The starting design is an 80-residue helical minibinder set against a reverse transcriptase zinc-binding domain-containing protein from Brassica.

Target: MMWLAHLDRLPTRARIAIWAVNTIDTCCVCNVYRETRDHLFLRCELSEQIWLLILKRLGYNPVRFHTWTAFFEWLGLRDNVCPTTLKRLAAQATVYSLWWERNNRLHNSISTPLYVTFKKIDRLVRNSITARRDRKKFRNLMSLWLKHE

Starting binder: GIKEEIDDFFEENEDPSDDQLIEFFAEKYSKAKTEKDRIIVFEYALEEFIFPEMAKQFLKVAEKKYGKNPKKWSDYKKLF

This is the structural model for those sequences.
Amino acid sequence: MMWLAHLDRLPTRARIAIWAVNTIDTCCVCNVYRETRDHLFLRCELSEQIWLLILKRLGYNPVRFHTWTAFFEWLGLRDNVCPTTLKRLAAQATVYSLWWERNNRLHNSISTPLYVTFKKIDRLVRNSITARRDRKKFRNLMSLWLKHE
Amino acid sequence: GIKEEIDDFFEENEDPSDDQLIEFFAEKYSKAKTEKDRIIVFEYALEEFIFPEMAKQFLKVAEKKYGKNPKKWSDYKKLF
């Protein structure tokens, strides 16, 4: 999932419109802006609100990611705020869940409330840590994930 | 076993850099004596390869430092 998003290979409406005449390229989540990778994952109102919640859970000050490049540069940084494993785990769960919600709205015409989407991400992160709790790399991550809830 | 070696690496290296991860996994993959161990190393390395560039660098390090056996690379060619 993350690799397809990073390589800009996901079938966003903006990408489909490159080769398909008379197709709608408006974001199906907000219905206002063009559905590019940067919009869908970073700048759409749903996505911005989700990232604010995720950043808070990871212990970061609120920031906005304006481009995929800036987001991926942030993922590449190491710091004393949050272990890289937890940071990248939460980011992958977030990107996956935003794509899932986009497909849910597109194909099922059903929207999931913001807090439900956040709880799904929280569940994914918790489940990933729990499944790997015997590994030293993951041993302390649950306490860090719960620290800022 | 190989899982314990990987676990010991993360005990000894808190929050390792991408370069440290690539070097460690390239060495373990290349020196693995069984296919079972190579598969384990490959699966654990995939957890770390959030960037496609990491997988490419992993292949370069394994080939350059540990041998030029493309048959050992078949599992990683699927990443490209």

Acidic side chains on the binder's first three helices meet the target's R78, R88, R132, R135, K136, K137 and R139. A binder loop carrying I50 and F51 lies against a largely hydrophobic patch, with the target's W3 alongside. All structures and effects here come from computer predictions, and none is measured.

## D18Y and L79M

The binder's D18 forms salt bridges with the target's R78 and R88, and its L79 rests on the target's W3. So here's the deal with the D18Y/L79M mutant: it is predicted to bind worse than the start.

The pose moves, with Y18 against the target's G76 and R88 and M79 still on W3. The salt bridges at position 18 go, as do backbone hydrogen bonds to R78 and W3, though others form. Either mutation could be responsible.

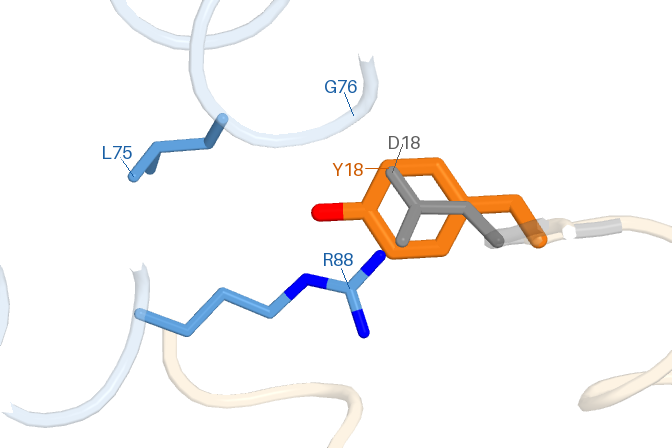
D18Y near target L75, G76 and R88, with the designs overlaid, the old side chain gray, the new one orange and target residues blue. Only one of the repeated predictions is pictured each time, with dashes for its possible hydrogen bonds; the text follows the consensus of the predictions, so the two can differ.

## F10L and E48S

Both mutations face the target's K137, which F10 leans on and E48 pairs with by charge. What this mutant does to predicted binding is reduce it sharply.

No reliable pose emerges. A smaller hydrophobe and a neutral serine plausibly loosen the hold on that lysine from both sides.

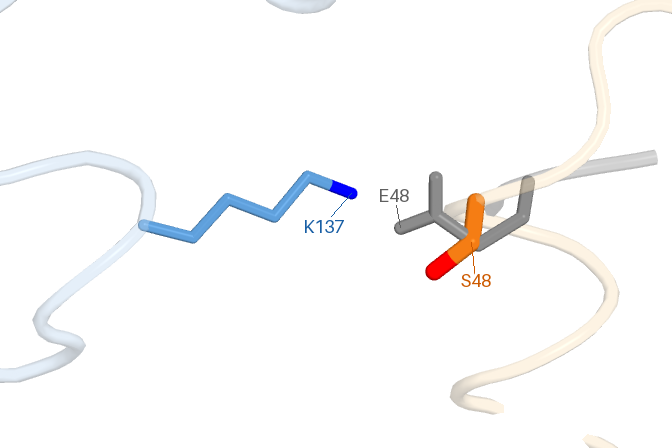
E48S beside target K137, with the designs overlaid.

## F51Y

The binder's F51 nestles among the target's F72, L75, G76 and R88. Where F51Y is made, modelled affinity slips.

Y51 keeps touching F72 and hydrogen-bonds to its backbone, but loses the other neighbors. Satisfying the hydroxyl may draw the ring out of its greasy seat.

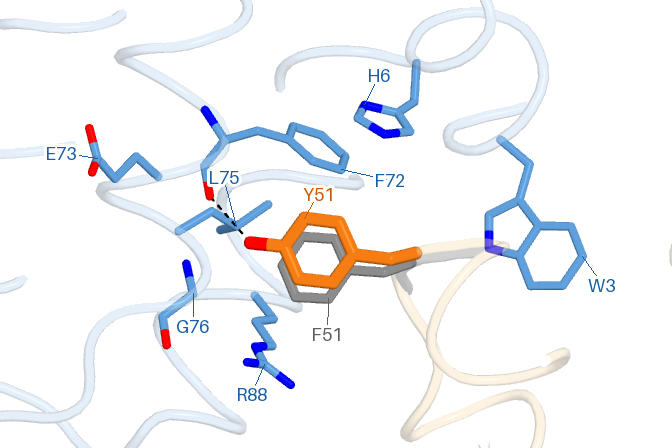
F51Y among target F72, L75, G76 and R88.

## S17W and I50Y

S17 only grazes the target's R78, while I50 lies against its M2, R88 and Q92 and makes a backbone hydrogen bond to W3. This mutant is predicted to bind far worse.

The model cannot place it with confidence. Crowding is a reasonable guess with two bulky rings, though either might be the culprit.

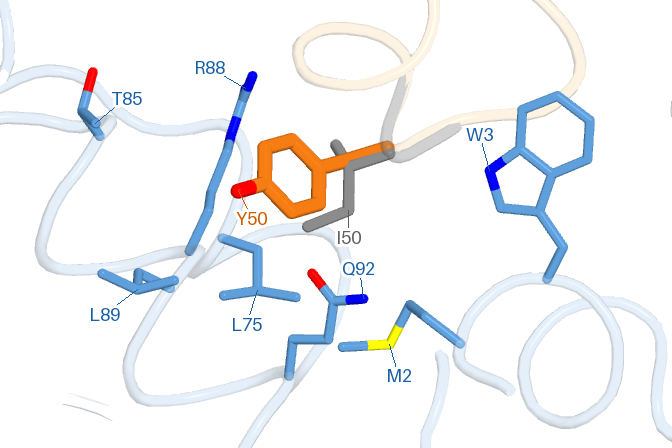
I50Y near target M2, W3, R88 and Q92.

## L79Y

L79Y alters the binder leucine that rests on the target's W3. Its effect on computed binding is to reduce it.

Y79 hardly reaches the tryptophan. Leucine's compact shape seems to fit here better than a long, flat ring.

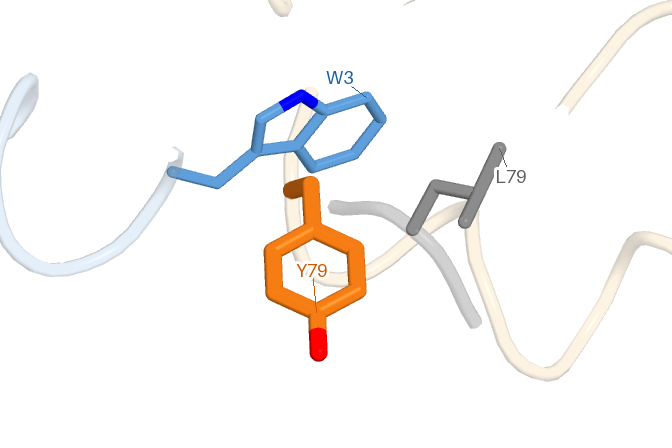
L79Y beside target W3.

## F51A and A55K

F51 occupies the patch around the target's F72 and L75, and A55 sits against its W3. With F51A and A55K, expected affinity plunges.

There is no dependable pose. Alanine would leave the patch uncovered, and lysine brings a long, charged chain into a small hydrophobic contact; both could contribute.

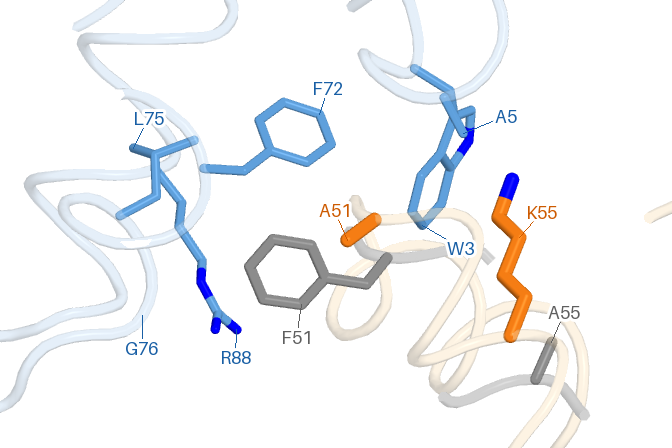
F51A and A55K near target W3, F72, L75 and R88.

## D7E

The binder's D7 holds the target's K136 through packing, a salt bridge and a hydrogen bond to the lysine's backbone. The story with D7E is that it is predicted to bind worse.

Its placement is uncertain. Since the charge is unchanged, length is the likely issue: an extra methylene could overshoot the backbone hydrogen bond.

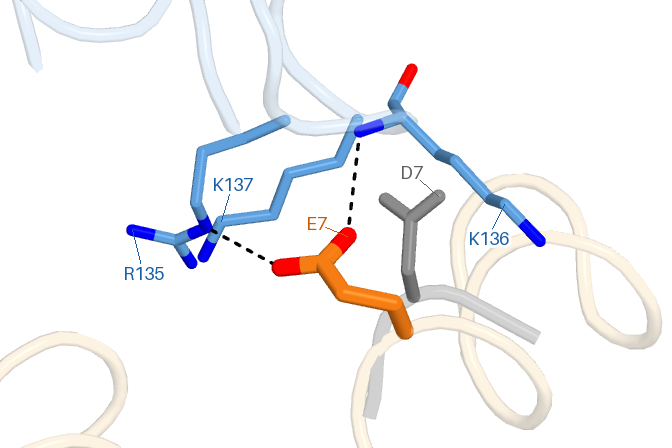
D7E beside target R135, K136 and K137.

## D15S and E53L

D15 hydrogen-bonds to the side chain and backbone of the target's T84, while E53 just brushes its H6. What D15S and E53L do to modelled binding is cut it severely.

No convincing complex forms. Serine may be too short to replace aspartate's bonds, but E53L cannot be cleared of blame.

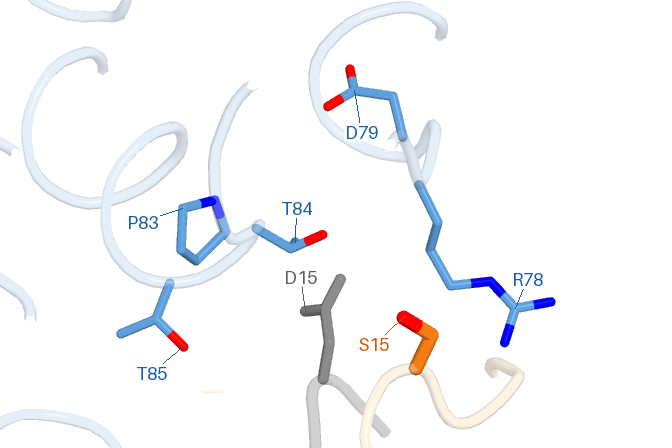
D15S near target P83, T84 and T85.

## E48D and I50V

Each mutation trims one carbon, from the E48 that pairs with the target's K137 and from the I50 that touches its M2, R88 and Q92. Where both are made, predicted affinity climbs, and this mutant becomes the incumbent.

D48 keeps the salt bridge, and V50 keeps R88 and the backbone bond to W3. The salt bridge to the target's K136 made by binder D8 gives way to one from E11. Shorter side chains may let the loop settle more comfortably, although neither mutation is tested alone.

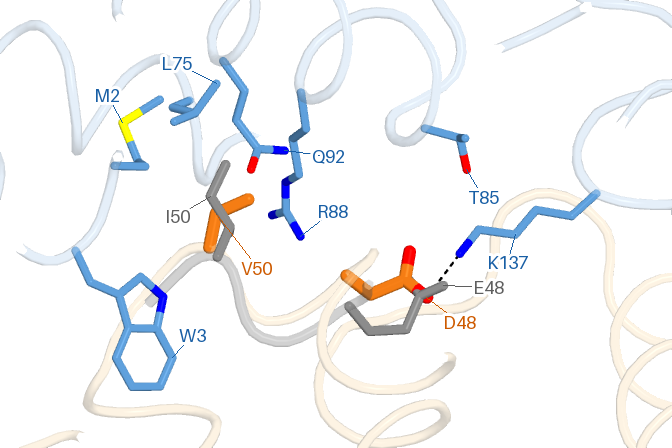
I50V and E48D near target W3, R88, Q92 and K137.

## P52E

The binder's P52, at the start of its fourth helix, lies against the target's W3, H6 and L7. The P52E mutant is predicted to bind better, and it takes over as incumbent.

The pose changes. E52 touches the target's A17, the loop's backbone bonds to W3 disappear, and F51 trades G76 for the target's F71, Q92 and V95. With no salt bridge from E52, the gain probably comes from removing a rigid proline and letting F51 reseat.

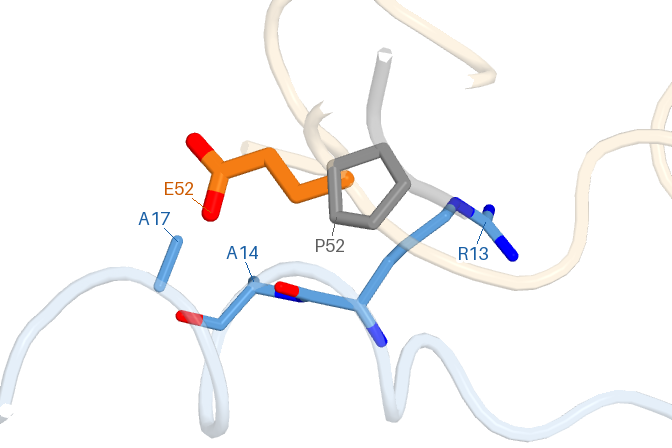
P52E near target R13, A14 and A17, with the designs overlaid.

## S17D and V50G

S17 skims the target's R78, and V50 now rests on its R88 and Q92. The effect of S17D with V50G on computed binding is a large drop.

The pose is unresolved. Glycine would remove packing and slacken the loop carrying F51, though S17D may also matter.

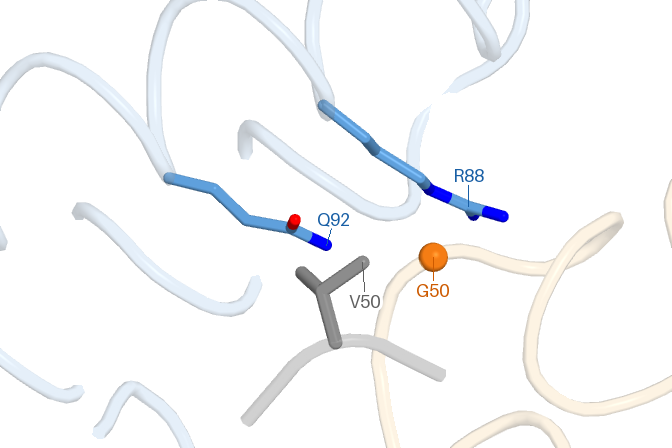
V50G beside target R88 and Q92.

## Y44E and D48Y

Y44 lies along the target's R135, while D48 pairs with its K137 and makes a backbone hydrogen bond to R88. With Y44E and D48Y, expected affinity falls steeply.

The model finds no trustworthy placement. Net charge is preserved, which suggests that it matters where the acid and the ring each sit.

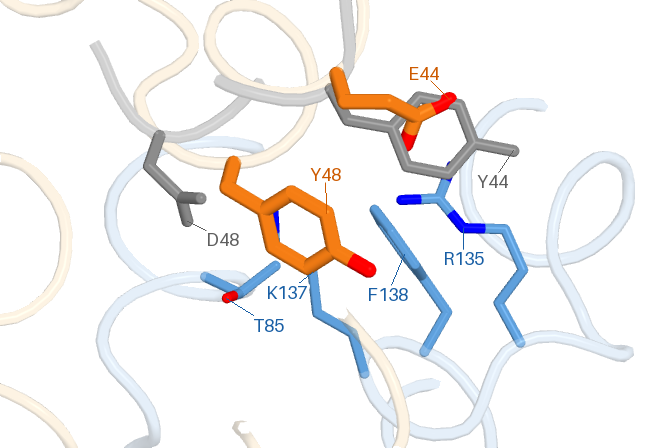
D48Y and Y44E near target R135, K137 and F138, with the designs overlaid.

## D18L

D18L removes the binder's salt bridges from this position to the target's R78 and R88. Here's the deal with this mutant: it is predicted to bind about the same, so the incumbent stays.

L18 scarcely meets R88, but the pose adjusts and the binder's D48 pairs with that arginine instead. This may compensate, making D18 less essential than it looks.

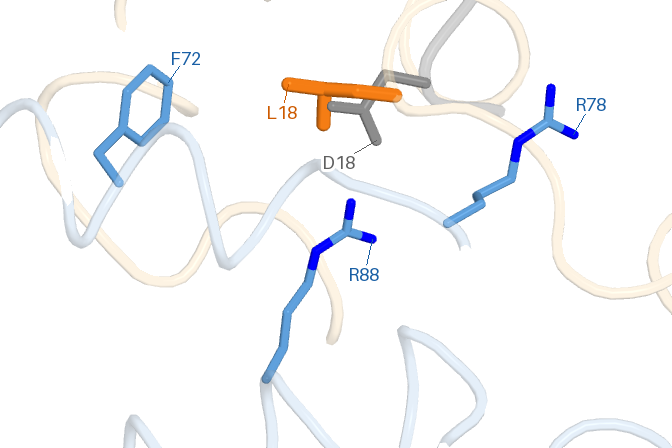
D18L near target F72, R78 and R88.

## D7Q and E52K

D7 touches the target's K136 and bonds to its backbone, and E52 contacts its A17. What D7Q and E52K do to predicted binding is reduce it greatly.

No firm pose results. Glutamine is longer than aspartate, as glutamate was, and the pair makes the binder less negative against a basic surface. Either could hurt.

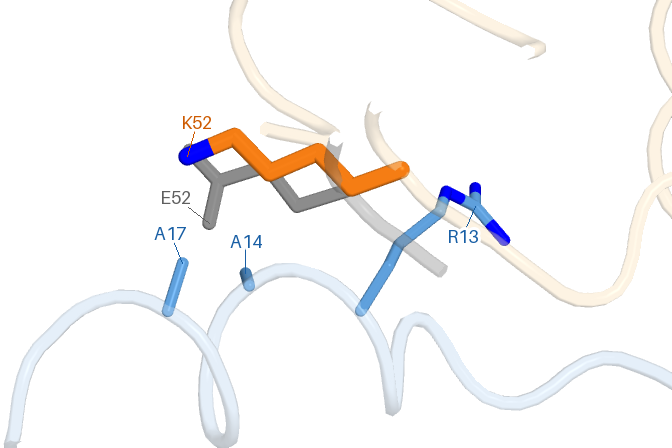
E52K near target R13, A14 and A17, with the designs overlaid.

## Y29M and F80L

The binder's Y29 has no consistent contact with the target, and its F80 only brushes the target's A14. Where Y29M and F80L are made, modelled affinity climbs a long way, giving a new incumbent.

M29 still has no regular partner, and L80 just grazes the target's A5. The pose shifts and the binder's E53 gains a hydrogen bond to the target's W68. The mutated residues' own contacts don't explain the gain, which may be indirect.

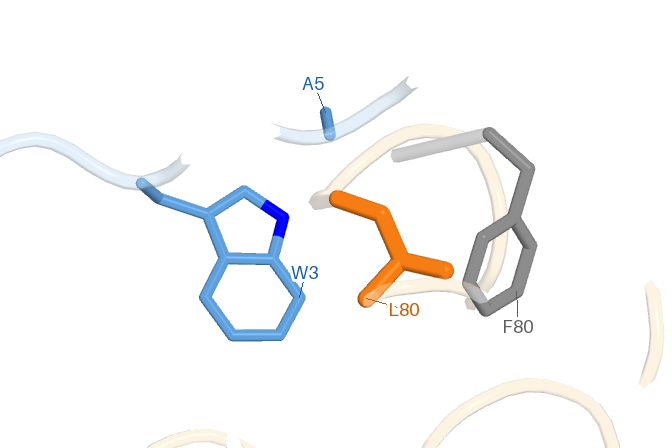
F80L near target W3 and A5, with the designs overlaid.

## E47V and L80M

The binder's E47 forms salt bridges with the target's R132, R135 and K137 and touches F138, while L80 is barely within reach of the target's A5. This mutant is predicted to bind far worse.

In a shifted pose, V47 meets the target's L89 and F138 and makes a backbone bond to Q92, while M80 has no stable contact. The salt bridges from position 47 vanish, and F51 loses the target's F71 and V95. The missing charge is the likeliest cause, though L80M is not separated from it.

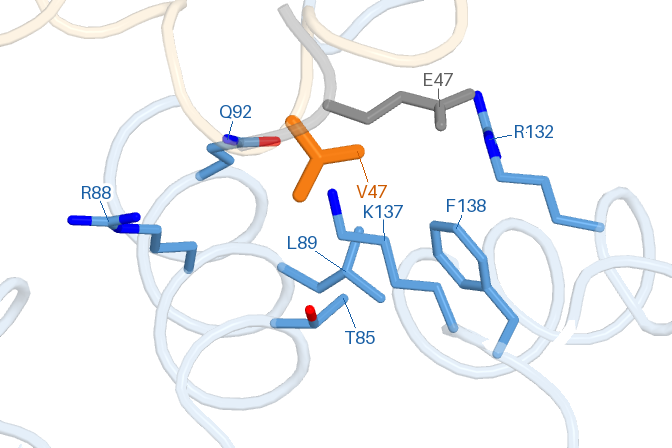
E47V among target L89, Q92, R132, K137 and F138.

## The best design

The best design carries Y29M, E48D, I50V, P52E and F80L. It is predicted to bind far better than the start, with a confidently modelled interface.

Final binder: GIKEEIDDFFEENEDPSDDQLIEFFAEKMSKAKTEKDRIIVFEYALEDFVFEEMAKQFLKVAEKKYGKNPKKWSDYKKLL

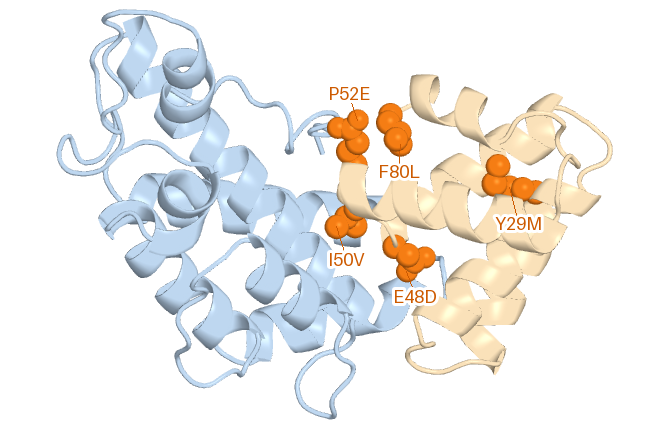
The final complex, with the target pale blue, the binder pale orange and side chains that differ from the start as orange spheres.

The predictions favor a hydrophobic anchor supported by well-placed acids. The anchor is phenylalanine at binder position 51, against the target's F71, F72, L75, Q92 and V95. Around it, they favor a compact valine at 50, glutamate over proline at 52, and leucine over tyrosine at 79. The binder's E53 reaches the target's R37 and W68, and its M54 covers F72 and R88.

Along the target's basic stretch from R132 to R139, the favored binder has short aspartates at 7 and 48, glutamates at 11 and 47, and aromatic rings at 10 and 44. Its D15 holds the target's T84, while position 18 can give up its charge for leucine.

The predictions argue against adding a hydroxyl to F51 or lengthening D7. More tentatively, since the evidence comes from paired mutations, they disfavor shrinking F51, placing glycine or a bulky ring at 50, and removing the acids at 15, 47 or 48.